Ranking nanobody variants against bacterial ribonuclease H

The surface that this nanobody covered on bacterial ribonuclease H was made mostly of β-strands and neighbouring loops. The strands offered aliphatic and aromatic side chains, while the loops carried several basic residues and an aspartate. The binder therefore faced both nonpolar and charged surface.

Target sequence: MAVSKEPIEVYTDGACSGNPGPAGIGIVMKYKGHTREISKYIGHATNNIAELRAVLTALRAIKDPVRRVILHTDSTYVEGVLAKGWKAKANKDLICEIKKEMQRFGDLAIKKVEGHAGVEGNEQADRLAREAIKNAG

Starting nanobody (VHH, 119 residues): EVQLVESGGGLVQPGGSLRLSCAASGFTFDSLSMSWVRQAPGKGLEWIGRIFDWGNTDYNPSLQSLVTISRDNSKNTLYLQMNSLRAEDTATYYCARSEIFGSRPYDYWGQGTTVTVSS

The predicted pose of the binder on its target:
Amino acid sequence: MAVSKEPIEVYTDGACSGNPGPAGIGIVMKYKGHTREISKYIGHATNNIAELRAVLTALRAIKDPVRRVILHTDSTYVEGVLAKGWKAKANKDLICEIKKEMQRFGDLAIKKVEGHAGVEGNEQADRLAREAIKNAG
Amino acid sequence: EVQLVESGGGLVQPGGSLRLSCAASGFTFDSLSMSWVRQAPGKGLEWIGRIFDWGNTDYNPSLQSLVTISRDNSKNTLYLQMNSLRAEDTATYYCARSEIFGSRPYDYWGQGTTVTVSS
């Protein structure tokens, strides 16, 4: 009997102090009760660049692309350019790089999380992104 | 503490079959991928294959026709079935635990069980 394999649930968030400004990313990955967190300062960036770089960093951290992945974002921009076929007017090289990483995975979905709906992973990713900026100062 | 204990090794004739077991304790077995690796005398490590926690397997192409990896999560046990054994399959066989998100291929190893294929 074929059984759908349990996904790695990934939550990404980008944060900026100003737009553009000092930027950080936060990533939370969860699988069967195991959790990995990433908090990283990424220098001076726009909010949209921070959101995209959080996605790129998360995909690169998953070394085994046979695993099923659901990536959650609260960014309408990320959902639009990566999942809904919006034409990119800016950040084309970065979006191309992310789409190349997405092609490694056989079962990857990008889902929009309604902002601040009490989703623990999304709130933790937000905190990690903000902490990365604070700790860089 | 994490423990992996292999068993089932021994002397077997060419063309024979053998099933190895790996008893796991000290961790949540059913959430982790497991691998079998072997080392022939005087040789380096050779990856045999892995089994994901959801049951799919991935094998060394040169061995895939000779081996079957399975797991019984209710018994915290990993298995390696070997068929049509040859003298070149003489080795110490290890089970190993993979990390879910980590950068290393294996974080814990068993002590190994020795298989000798000889007439």

All structures and binding outcomes here were predicted by computation, and none was measured. Residues are numbered sequentially along each chain, not by an antibody scheme.

In the starting model, all three complementarity-determining regions (CDRs) reached the target. CDR1 lay near target K32, H34 and R67. CDR2 met target Y31 and the charged loops, where binder R50 formed a salt bridge with target D64 and binder F52 rested against target D64 and V66. CDR3 covered the strands. Each variant was made from the best design so far, called the incumbent, and ranked against it.

1. S33D put an aspartate in place of a CDR1 serine that hydrogen-bonded to target R67. The variant ranked worse, and the starting design remained the incumbent. The complex could not be modelled with confidence, so no new contacts could be assigned. An aspartate beside an arginine suggests a salt bridge, but a carboxylate is costly to strip of water and needs suitable geometry to repay that cost. Repulsion from target D64 may also have contributed.

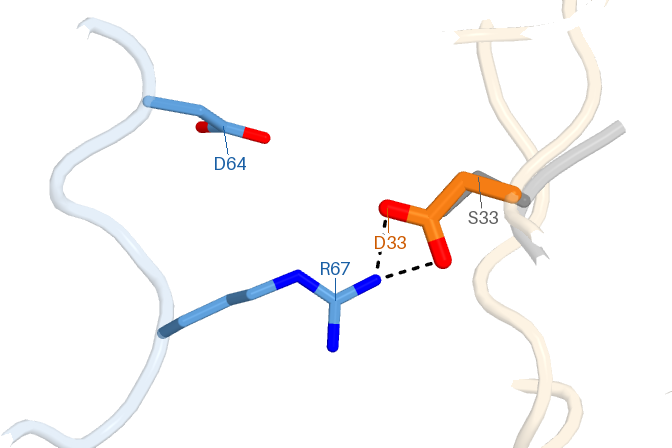
S33D beside target D64 and R67, with the old side chain in gray, the new one in orange and target residues in blue. Here and below, any dashes link polar atoms that lie close in one sampled model; the text goes by what most predictions agree on, which may be fewer bonds.

2. F101Y added a hydroxyl to the CDR3 phenylalanine that lay across the target strands, touching I8, M29, K30, Y31, H34, T35 and R36. This variant ranked far worse than the incumbent and was dropped. No reliable binding arrangement emerged for it. The original ring was closely surrounded, so the likely difficulty was fitting an extra polar group where it had little room or no hydrogen-bond partner.

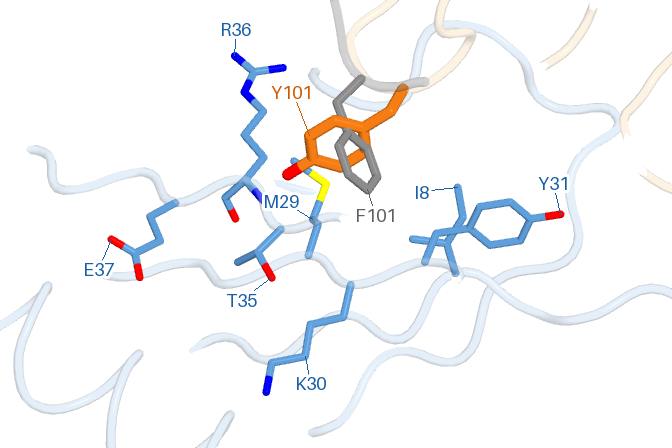
F101Y laid onto the earlier design's pose, among target I8, M29, K30, Y31, T35, R36 and E37.

3. D53A removed the carboxylate of a CDR2 aspartate that formed salt bridges with target K32 and R67, and that both leaned on and hydrogen-bonded to target Y31. The incumbent stayed, as the alanine variant ranked far worse. Its placement on the target was uncertain. A methyl group can neither pair with a positive charge nor accept a hydrogen bond, so the loss of this polar network was the probable cause.

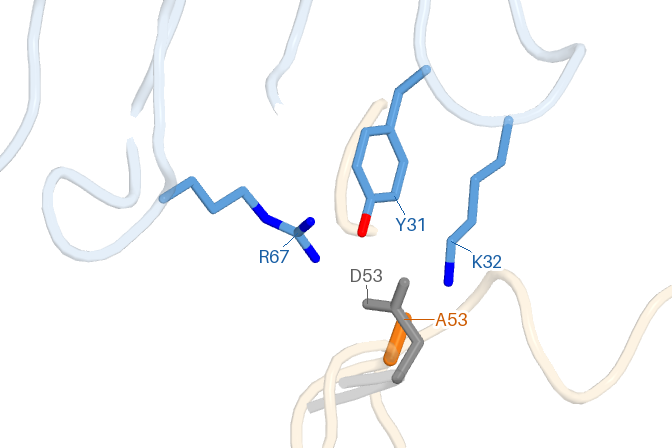
D53A superimposed on the earlier design's pose, with target Y31, K32 and R67.

4. D53L exchanged the same aspartate, the partner of target Y31, K32 and R67, for leucine. It too ranked far worse and was set aside. The prediction gave no dependable view of the leucine's contacts. Leucine branches at the same carbon as aspartate but is entirely nonpolar, which suggested that filling the space could not stand in for charge and hydrogen bonding.

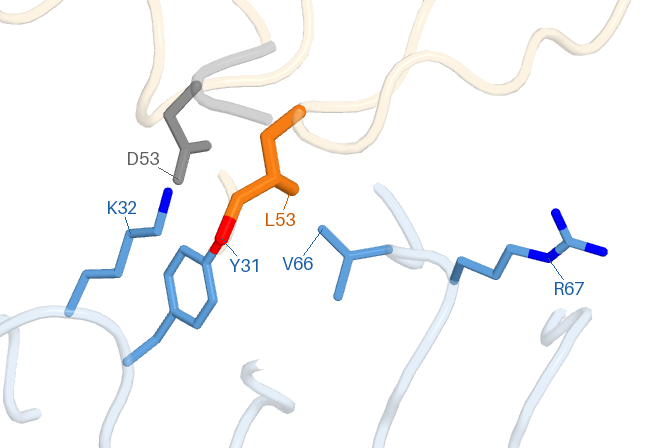
D53L with target Y31, K32, V66 and R67.

5. F101V placed a small branched side chain where the CDR3 ring had contacted target I8, M29, Y31 and their strand neighbours. Valine ranked far worse, leaving the incumbent unchanged. The variant had no well-defined position on the target. Valine was probably too short to cover the surface that the ring had reached. Taken with the tyrosine result, this pointed to a site sensitive to both size and polarity.

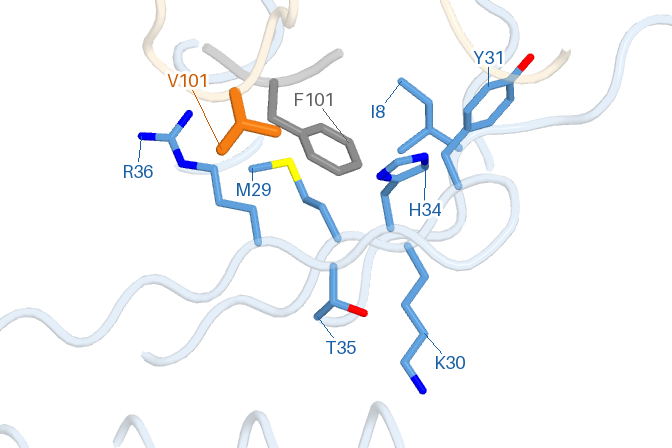
F101V laid onto the earlier design's pose, facing target I8, M29, K30, Y31, H34, T35 and R36.

6. S31Q lengthened a CDR1 residue that sat against target K32 and hydrogen-bonded to target H34. The result ranked worse, so serine was kept. The modelled complex was too uncertain to show what glutamine touched. Glutamine can also form hydrogen bonds, but its amide lies farther from the backbone and may have overshot a partner that suited the short serine.

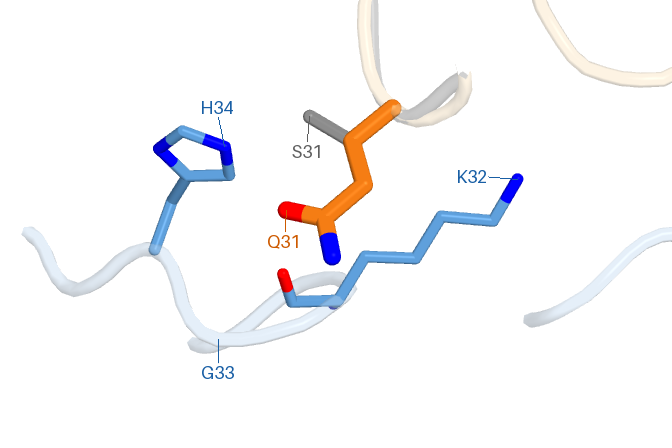
S31Q placed on the earlier design's pose, near target K32, G33 and H34.

7. S33V replaced the CDR1 serine that hydrogen-bonded to target R67, this time with a nonpolar residue. It ranked worse and was not carried forward. Again, no trustworthy complex was obtained. Both valine and aspartate are larger than serine and lack its hydroxyl, so crowding or the loss of that group could account for both results at this position.

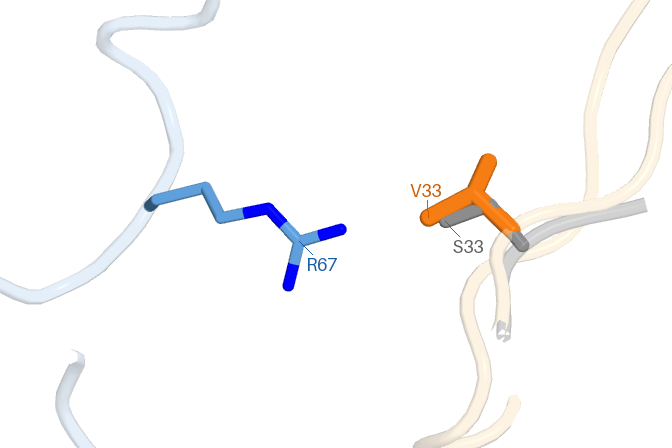
S33V next to target R67.

8. L32Y introduced tyrosine at a CDR1 position where leucine made no consistent contact with the target. The variant ranked better and became the incumbent. Binder Y32 rested against target H34, and binder T28 gained a hydrogen bond to the same histidine. A broad aromatic ring is a plausible partner for an imidazole, and it may also have adjusted the lie of CDR1. The direct and indirect effects could not be separated.

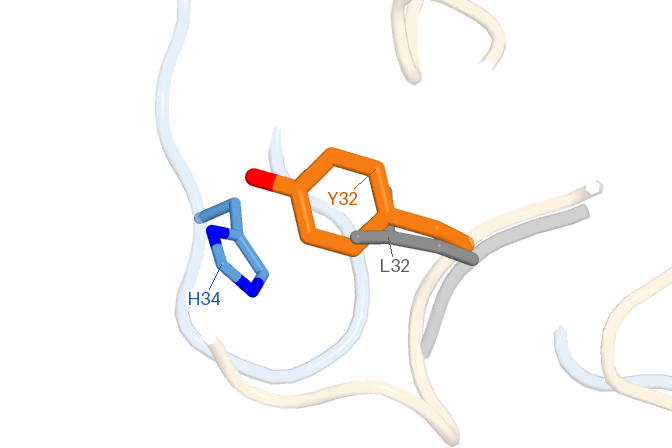
L32Y alongside target H34.

9. W54S, made on the incumbent carrying L32Y, shrank a CDR2 tryptophan that lay against target K5 and R67. With serine there the design ranked worse, and tryptophan was retained. Binder S54 and N56 hydrogen-bonded to target D64, and binder F52 gained contact with target K63. However, binder D53 now sat close to the like charge of target D64. In CDR1, T28 and Y32 lost their contacts with target H34, and S31 no longer rested on target K32. The new hydrogen bonds apparently did not make up for these changes or for the missing indole, whose flat face suits long lysine and arginine side chains.

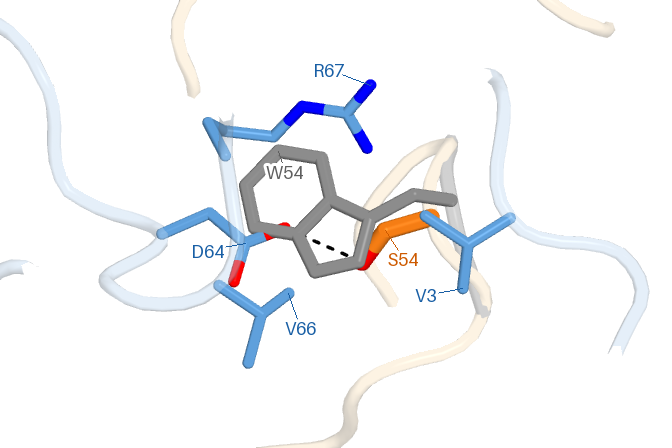
W54S with the old binder laid onto the new pose, showing target V3, D64, V66 and R67.

10. G102F added a large side chain to a CDR3 glycine that only grazed target A61 and K63. This ranked worse than the incumbent, which kept its glycine. In the model, F102 made backbone-to-backbone hydrogen bonds with target K63 and D64 and pressed against target D64, V66 and R67. These added contacts did not explain the outcome. One possibility was that the loop needed the conformational freedom of glycine and accommodated the ring only under strain.

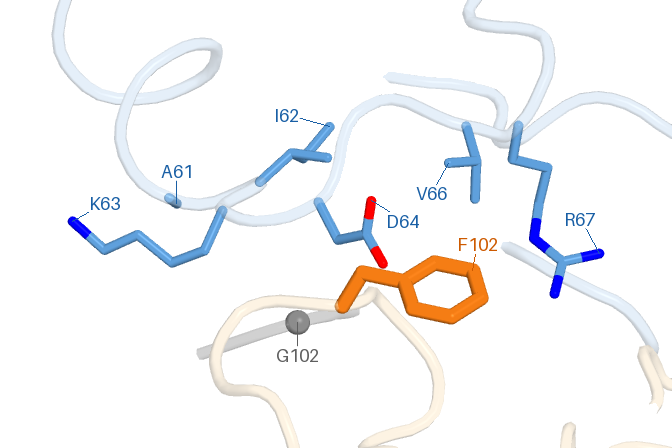
G102F with target A61, I62, K63, D64, V66 and R67.

11. T28N swapped the CDR1 threonine that hydrogen-bonded to target H34 for asparagine. The two designs ranked about the same, and the incumbent was kept. N28 had no persistent contact with the target. Since the hydrogen bond vanished without a clear penalty, it probably contributed little, as often happens when water can satisfy both partners instead.

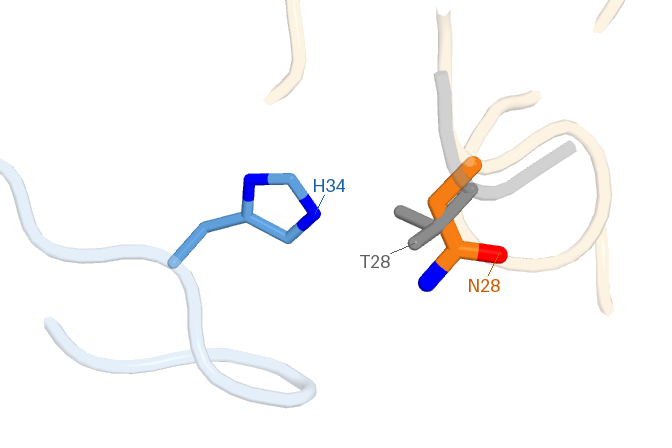
T28N near target H34.

12. S103G removed the side chain of a CDR3 serine that made only glancing contact with target R36 and A61. The variant ranked far better and took over as incumbent, now carrying L32Y+S103G. G103 itself merely brushed target A61 and K63, and the larger changes lay elsewhere. Binder I100 gained a backbone hydrogen bond to target R67, binder G102 paired its backbone with that of target D64, and binder W54 reached target V66. The backbone hydrogen bond from binder D30 to target K32 was lost, as was the contact of binder Y32 with target H34. Glycine permits backbone angles that are unfavorable for serine, and it probably let CDR3 settle closer to the target loop.

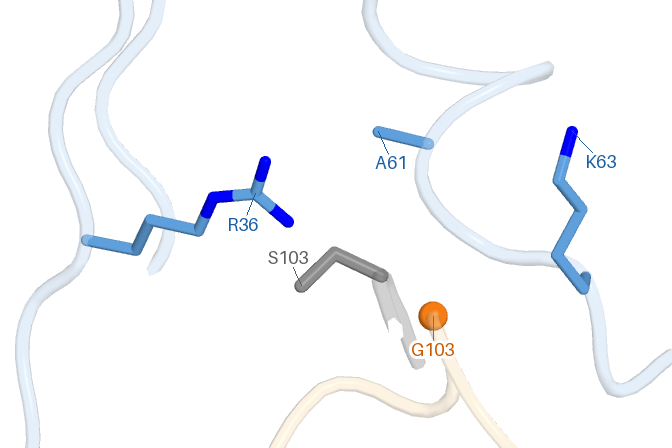
S103G with target R36, A61 and K63.

13. D53T altered the CDR2 aspartate in the new incumbent, where it formed a salt bridge with target K32 and kept its packing and hydrogen bond with target Y31. Threonine ranked far worse and was not adopted. Its contacts could not be established with confidence. Threonine can hydrogen-bond, but it is neutral and has a shorter reach, so polarity alone seemed insufficient here.

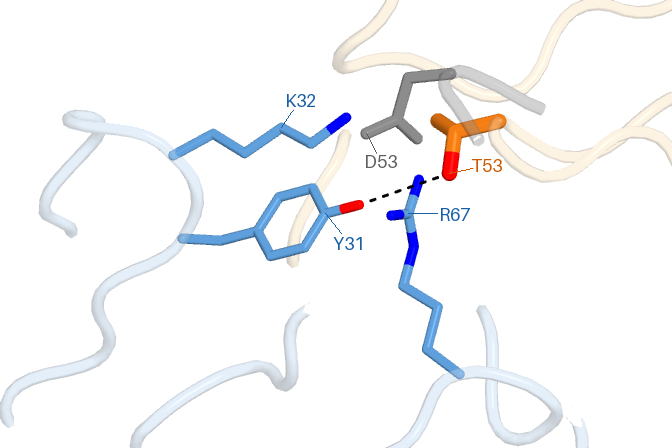
D53T among target Y31, K32 and R67.

14. I100T changed a CDR3 isoleucine that nestled against target Y31 and H34 and made a backbone hydrogen bond to target R67. The incumbent held, because this variant ranked far worse. No convincing arrangement of the complex was predicted. Threonine keeps the β-branch and the same backbone groups, so the likely cause was a smaller, more polar side chain covering the two target rings less well.

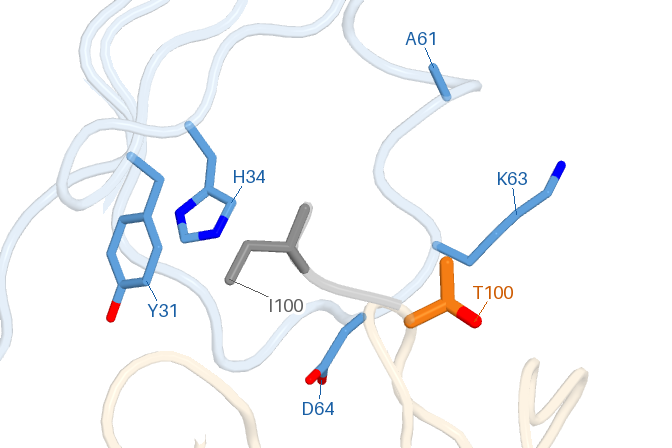
I100T laid onto the earlier design's pose, with target Y31, H34, A61, K63 and D64.

15. D53L was made on the L32Y+S103G background, replacing the aspartate that engaged target Y31 and K32. As on the starting design, it ranked far worse, and the aspartate stayed. The binder again could not be placed reliably. The additional CDR3 contacts evidently had not made the carboxylate dispensable, an inference that agreed with the alanine and threonine results.

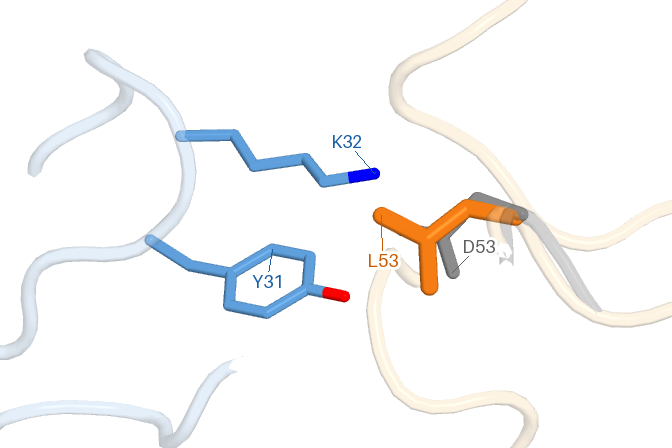
D53L overlaid on the earlier design's pose, beside target Y31 and K32.

The best design of the series was L32Y+S103G. It ranked far better than the start, and its interface was predicted with moderate confidence.

Final sequence: EVQLVESGGGLVQPGGSLRLSCAASGFTFDSYSMSWVRQAPGKGLEWIGRIFDWGNTDYNPSLQSLVTISRDNSKNTLYLQMNSLRAEDTATYYCARSEIFGGRPYDYWGQGTTVTVSS

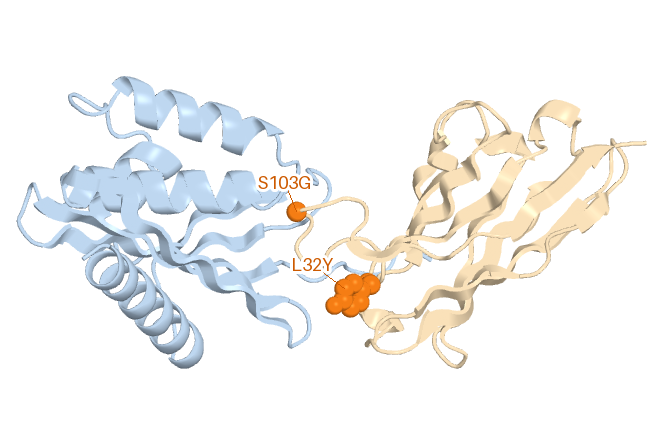
The whole final complex, with the target in pale blue, the binder in pale orange and the substitutions L32Y+S103G as orange spheres.

For this target, the predictions favored an interface carried by binder D53, I100 and F101. Position 53 called for a carboxylate beside target Y31 and K32, since small, hydrophobic and neutral polar replacements all ranked far worse. Position 101 favored phenylalanine on the strands around target I8, M29 and Y31, tolerating neither an added hydroxyl nor a cut to valine. Position 100 favored a nonpolar side chain against target Y31 and H34. In support, the large ring of binder W54 covered target V3, K5, V66 and R67. Binder R50 paired with target D64 and binder F52 touched target V66, although neither was varied.

Around this core, the predictions favored glycine at binder positions 102 and 103, where the CDR3 backbone approached target K63 and D64. In CDR1 they preferred serine at 31 and 33 to the larger residues tried, and tyrosine to leucine at 32, even though the tyrosine's target contact did not persist in the final model. Position 28 accepted either threonine or asparagine. The changes to avoid were removing the charge at 53, making 100 or 101 more polar, shrinking the aromatic residues at 54 or 101, and adding side chains to the CDR3 glycines.